Target, a DUF3347 domain-containing protein from Arenibacter: MKRKNVSMRMLTLGLVTVMTMSCKEAKKEAVQEKNAVTVEAKTNTRETTAAGTIIDSYLELKDALVADSQENAAKAGETMLKKIAEFDMASIEASEQSELKAIIATAKDKATQITKGDIATQRAHFEGLSSAIVDFVAIAGTPTTLYQQFCPMYNNNKGGMWVSAVKAVKNPYFGSGMLNCGFVQAEIN

Starting design, a 67-residue minibinder: QNFEFFADGMGGLSVEEMMELFENMFRILLERLREADEEDREEVIENMRNFREDQERFLRRVAAAAQ

Co-folded model of the target and the binder:
Amino acid sequence: MKRKNVSMRMLTLGLVTVMTMSCKEAKKEAVQEKNAVTVEAKTNTRETTAAGTIIDSYLELKDALVADSQENAAKAGETMLKKIAEFDMASIEASEQSELKAIIATAKDKATQITKGDIATQRAHFEGLSSAIVDFVAIAGTPTTLYQQFCPMYNNNKGGMWVSAVKAVKNPYFGSGMLNCGFVQAEIN
Amino acid sequence: QNFEFFADGMGGLSVEEMMELFENMFRILLERLREADEEDREEVIENMRNFREDQERFLRRVAAAAQ
Repeated sequence: MKRKNVSMRMLTLGLVTVMTMSCKEAKKEAVQEKNAVTVEAKTNTRETTAAGTIIDSYLELKDALVADSQENAAKAGETMLKKIAEFDMASIEASEQSELKAIIATAKDKATQITKGDIATQRAHFEGLSSAIVDFVAIAGTPTTLYQQFCPMYNNNKGGMWVSAVKAVKNPYFGSGMLNCGFVQAEIN
Repeated sequence: QNFEFFADGMGGLSVEEMMELFENMFRILLERLREADEEDREEVIENMRNFREDQERFLRRVAAAAQ
């Protein structure tokens, strides 16, 4: 009874404390590595012009939703569909082409819905489009630093993520209703 | 009228629901400020300042609708 409690508690507490400190360092390091992995994928720049045009049309769409403009969001969605159709899949490593094709199919679906819907529908599909853009950039790269941003208040407090070319928060889901709701979650280099 | 402003892309939210969203977001921003290192503190403070402008705008619109 006395032997059991002292040895197991001291070892367990010691391991938990070390793992907590290592977890904080590993967690900090893992977060940095996730960001760094995204950054390193970005550095292959030769084909970024084609990827850049898709990213630019996404950013145009984001800005339209920030401005509460259904019409400009629909136009940016049409531009995005054109740029997606022009994207040369053969420029991507063969081992990544199957994954990227699925990502592009999702982006295409969301952009198509954005060309048709009212602003509420556009914003609902914009969240899935934003996730697809993060995944797209991880494979195809980006010519410039991007910022993953998040507002925890959107969609019944489930939150909403988006991507911006600038750190300053302008919220595409709330628009003028809560223009500055959000914060930078991560850098994408 | 004012509820349409608050409901952009979200469906209708009451004034009370919007007030709760503002309060919750300030709590989250305050927690981020407490956790921020020196480099990030100025960014969080600027974000809080900008978000306060949103809240002031919201409250003014609520007051105007009550007249």

The site consists mostly of target loops, around P152 and M153 and from F174 to G182, with the adjoining strand residues F183 and V184. The three-helix binder covers the nonpolar side chains largely with helix 2, while helix 3 hydrogen-bonds to the loop backbone. All structures and outcomes here are computed, not measured. Mutations are always in the binder, and residues numbered above 67 are always the target's. Each variant is compared with the template, the best design so far.

The first variant carries L29P and R32A in helix 2. L29 only grazes target G182, whereas R32 rests on F183 and hydrogen-bonds to the V184 backbone. When it comes to this pair, predicted binding gets much worse. The binder adopts a different pose, with P29 off the target and A32 scarcely reaching F183. Proline probably disrupts the helix as alanine removes a contact, although the two effects are not separated.

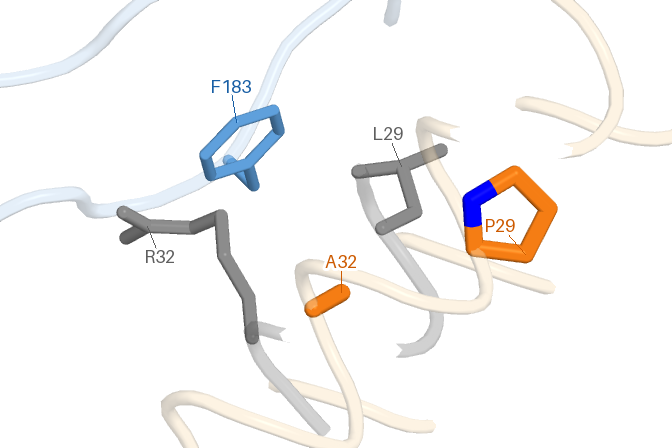
R32A and L29P near target F183, with the old binder laid onto the new pose; old side chains are gray, new ones orange and target residues blue. Here and below, any dashes link polar atoms that lie close in one sampled model; the discussion ignores those that don't recur across predictions.

The next variant combines D8Y, I28Q, N47Q and F51Y. D8 lies near the like-charged target D68, I28 touches P152, N47 hydrogen-bonds to the G182 backbone, and F51 sits against M178, N180 and C181. These mutations are predicted to leave the binder far less able to bind. No reliable pose emerges. Adding polar groups at two nonpolar contacts may outweigh any relief of charge repulsion.

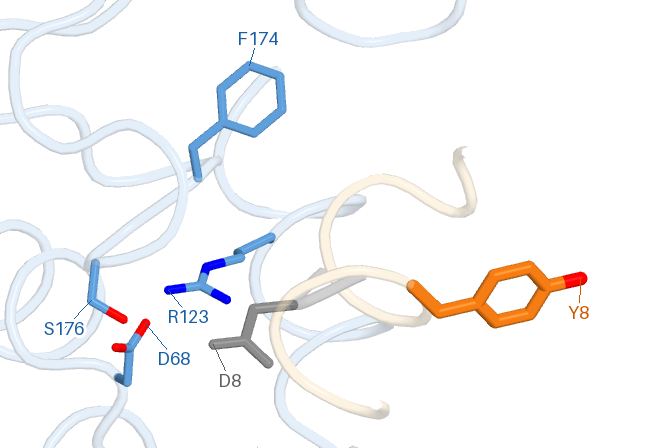
D8Y with target D68, R123, F174 and S176, the variant laid onto the template's pose.

G9A alters a helix 1 glycine that brushes target A120 and Y154, and F51Q replaces the helix 3 ring against M178, N180 and C181. Computed for this variant: weaker binding. Q51 keeps N180 and hydrogen-bonds to the G182 backbone, while A9 has no lasting contact. The pose shifts, giving binder D40 a salt bridge to K167 but pulling M10 off Y154 and F174. The new contacts apparently fail to repay the lost packing.

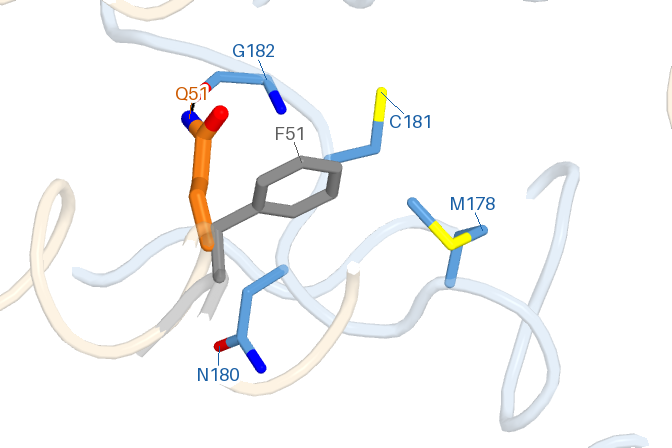
F51Q with target M178, N180, C181 and G182.

F22M, N24D, F51Y and D54E come together. F22 touches target M178, N24 touches M153, and F51 contacts M178, N180 and C181. D54 lies along M178 to N180, hydrogen-bonding to the L179 and N180 backbone and the N180 side chain. In this mutant, predicted binding is greatly diminished. The binder cannot be placed with confidence, so disturbance of the contacts around N180 is only a possible cause.

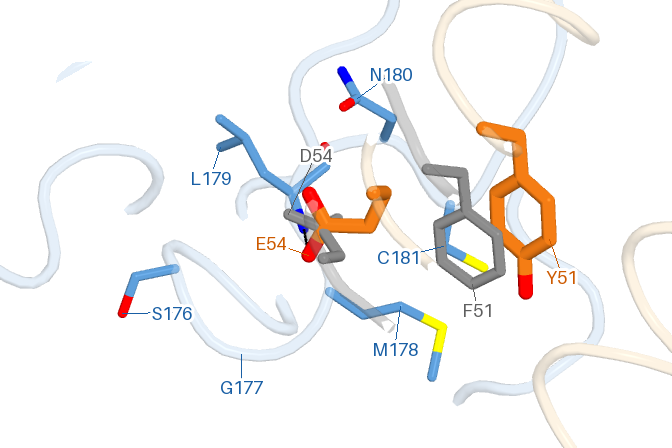
D54E and F51Y with target S176 to C181.

M10L is paired with F51Q. In the template, M10 of helix 1 lies against target Y154 and F174, and F51 against M178, N180 and C181. With these mutations, modelled binding stays about where it was. L10 leaves the target, and Q51 hydrogen-bonds to the N180 backbone. In the shifted pose, binder M25 reaches M178 and L29 reaches F183, which may compensate. The cost of F51Q thus seems to depend on its companion mutation.

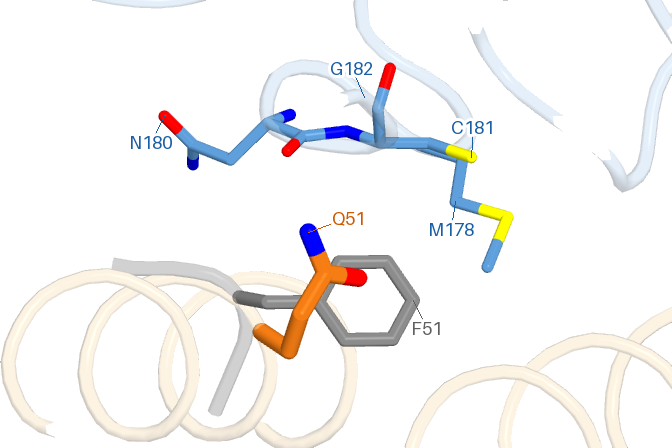
F51Q with target M178, N180, C181 and G182.

L21F and F22W enlarge neighboring residues in helix 2, where L21 contacts target M153, F174 and M178, and F22 contacts M178. The variant is expected to be less able to bind. F21 now meets M153 and N157, and W22 stays on M178, but binder M10 loses Y154 and D54 loses its packing against L179. The larger rings probably push the binder out of its earlier fit.

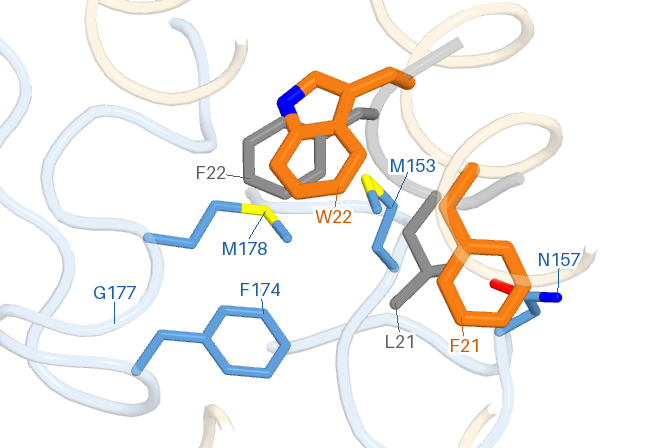
L21F and F22W with target M153, N157, F174, G177 and M178.

N24D and D54E now appear without other mutations, changing the residue beside target M153 and the one that hydrogen-bonds to L179 and N180. Computed for the pair: much weaker binding, with no dependable pose. Glutamate keeps the charge but may be too long for the hydrogen bonds that aspartate makes. A new charge beside the nonpolar M153 could also be responsible.

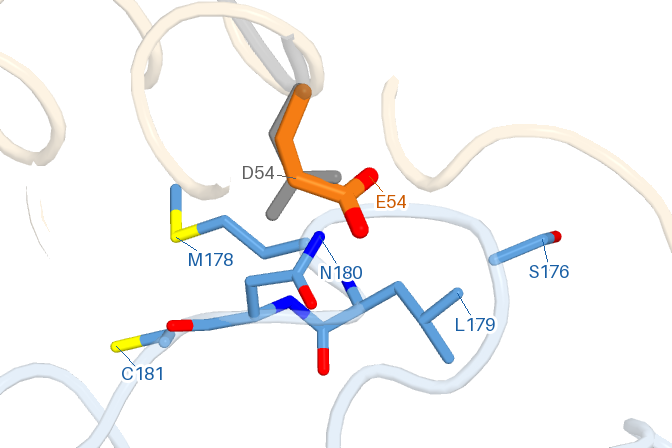
D54E with target S176 and M178 to C181, the variant laid onto the template's pose.

N50D and R57H both lie in helix 3. N50 touches target N180 and hydrogen-bonds to it through its own backbone, while R57 skims S176 and L179. In this mutant, predicted binding is essentially preserved. Despite a shift in pose, D50 keeps both interactions, and H57 stays marginal at S176. A bond made by the backbone plausibly leaves the side chain at position 50 free to vary.

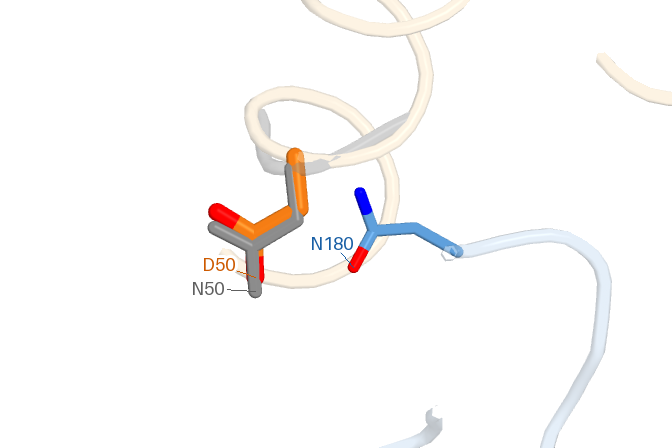
N50D with target N180.

Another variant carries F22L, M25L, N47G and D54P. F22 touches target M178, and M25 spans P152, M153 and C181 to F183. N47 and D54 supply hydrogen bonds to G182, L179 and N180. Here, predicted binding gets far worse, and no trustworthy pose is found. Glycine and proline cannot reproduce those side-chain bonds, and both tend to destabilize helices. That is a likely explanation, though the leucines may contribute.

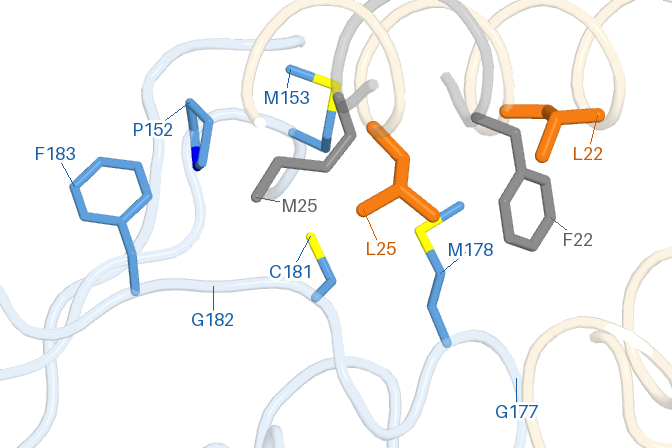
M25L and F22L near target P152, M153, M178 and F183, the variant laid onto the template's pose.

F5R and N24Q replace a helix 1 ring resting on target G177 and a helix 2 amide resting on M153. The variant is predicted to leave the binder about as able to bind as before. The pose shifts and R5 makes no lasting contact, while Q24 remains on M153. The ring at position 5 appears dispensable, and a longer neutral amide seems acceptable at position 24.

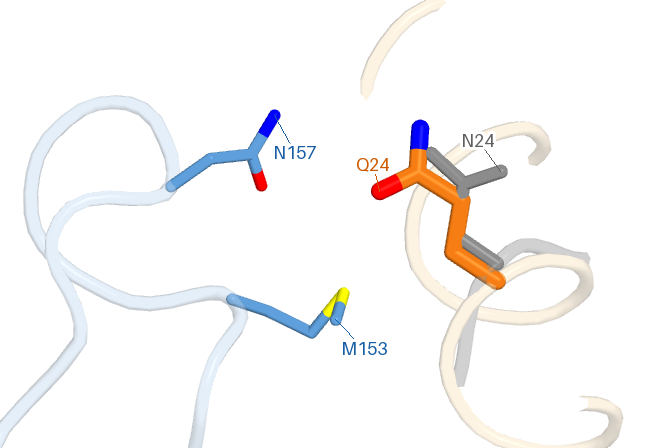
N24Q with target M153 and N157.

M18Q, N50K, F51H and D54A all face one target loop. M18 touches M178, N50 meets N180, and F51 and D54 together cover M178 to C181. Computed for this set: much weaker binding. The binder's placement is uncertain, but an alanine side chain cannot accept the hydrogen bonds of D54, and the more polar Q18 and H51 may suit M178 poorly.

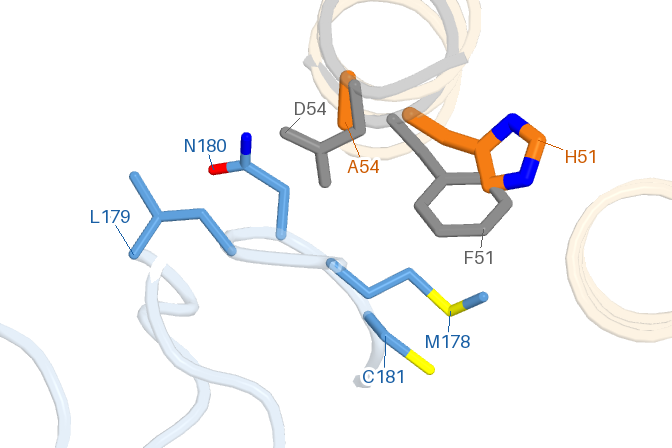
D54A and F51H with target M178 to C181, the variant laid onto the template's pose.

F5I is combined with E20R. F5 lies on target G177, whereas E20 in helix 2 has no persistent partner on the target. In this mutant, predicted binding is enhanced, and it becomes the template. Neither I5 nor R20 holds a target contact, and the shifted pose loses both the R32 hydrogen bond to V184 and the packing of F51 against N180. The contacts do not explain the gain.

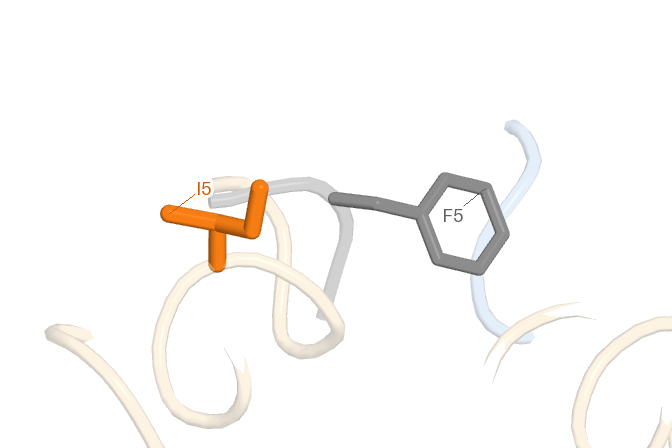
F5I, with the old binder laid onto the new pose and no target residue near enough to draw.

G9M, M10Y, F22M and N50G span all three helices. G9 grazes target A120, M10 lies against Y154 and F174, F22 touches M178, and N50 meets N180. When it comes to these four, modelled binding gets better, and all are carried forward. In a different pose, M9 rests on G177, while Y10 covers F174, G177 and M178 and hydrogen-bonds to the G177 backbone. M22 reaches both M153 and M178, and G50 keeps the backbone bond to N180. Fuller coverage of the loop probably helps, though no single mutation can be credited.

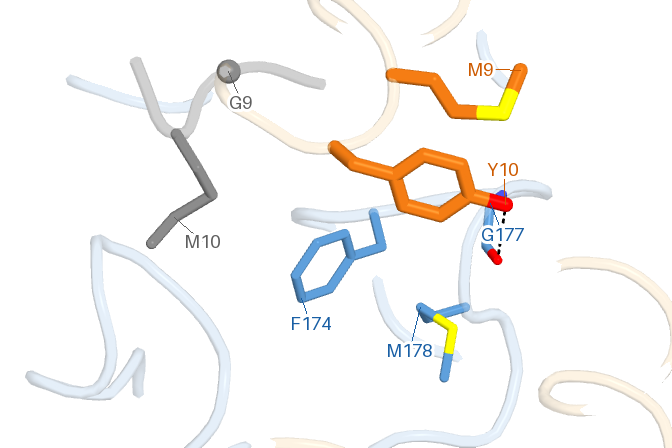
M10Y and G9M with target F174, G177 and M178, the old binder laid onto the new pose.

M18K and F51W change two residues that now both contact target M153 and M178, with F51 also touching N180 and C181. The variant is expected to be far less able to bind. K18 only skims M153, W51 keeps all its partners but N180, and the shift takes binder M9 off G177 and M25 off M153. A charge beside two methionines is probably unfavorable, and the larger ring may crowd the loop.

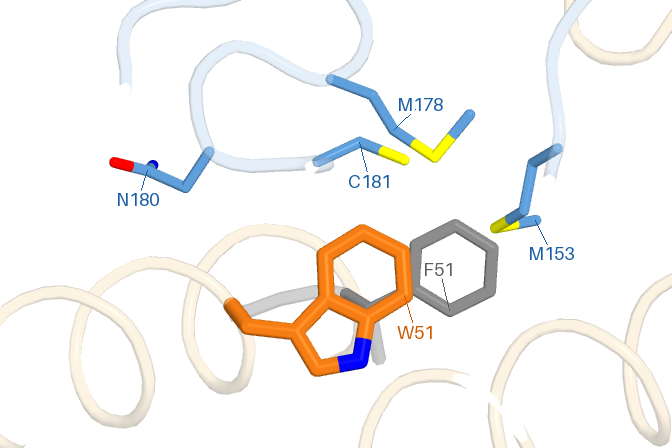
F51W with target M153, M178, N180 and C181.

I5E, G12A, M48I and R60E alter residues that have no regular contact with the target, with G12 lying in the loop after helix 1. Computed for this variant: tighter binding, making it the new template. As the pose shifts, the A12 backbone hydrogen-bonds to target N156 and binder L13 settles against the same residue, although M18 leaves M178. Alanine may steady the loop in a shape that suits N156, but indirect effects of the other three mutations cannot be excluded.

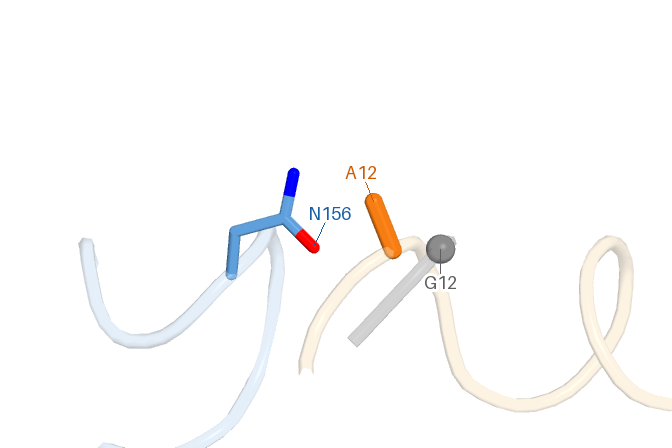
G12A with target N156, the old binder laid onto the new pose.

M25F, I28T, R32P and L33M run along helix 2. M25 contacts target P152, C181 and G182, I28 and R32 rest on F183, and R32 again hydrogen-bonds to V184, while L33 has no lasting contact. In this mutant, predicted binding is greatly diminished. F25 touches only M153, T28 hardly reaches F183, and P32 and M33 are off the target. Binder G50 and D54 each lose a hydrogen bond to N180. Proline and the bulkier ring plausibly displace helix 2, disturbing helix 3 in turn.

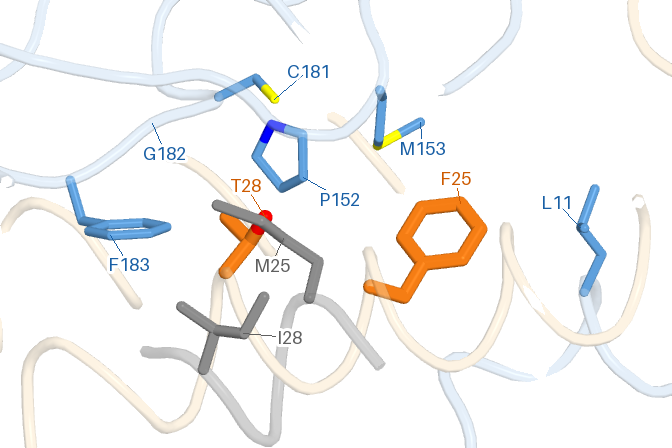
M25F and I28T near target P152, M153 and C181 to F183, the old binder laid onto the new pose.

The best design carries F5E (by way of F5I), G9M, M10Y, G12A, E20R, F22M, M48I, N50G and R60E. It is predicted to bind far better than the starting design, and its interface is modelled with confidence.

Final design: QNFEEFADMYGALSVEEMMRLMENMFRILLERLREADEEDREEVIENIRGFREDQERFLERVAAAAQ

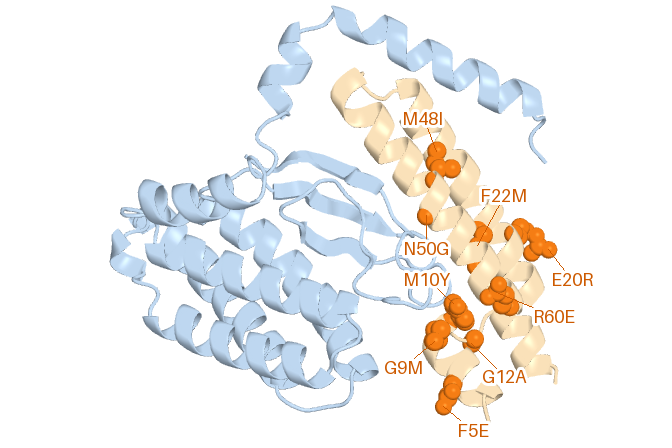
The whole final complex, with the target pale blue, the binder pale orange and the side chains that differ from the start as orange spheres.

Against this target, the predictions favor a nonpolar patch over M153 and M178, bordered by hydrogen bonds to exposed backbone. Binder M18, L21, M22 and F51 form that patch, with M25 against P152, C181 and G182, and I28 against F183. Aspartate at position 54 bonds to L179 and N180, asparagine at 47 to G182, and arginine at 32 to V184, while D40 pairs with K167. Methionine at 9 and tyrosine at 10 over G177, and alanine at 12 beside N156, accompany predicted gains. Positions 5 and 50 accept varied side chains.

The predictions disfavor replacing D54, even with glutamate, as well as proline in the contacting helices, larger rings at 21, 22, 25 or 51, and charges at 18 or 24 beside the target's methionines. Because every variant carries several mutations, each of these preferences is an inference from combinations.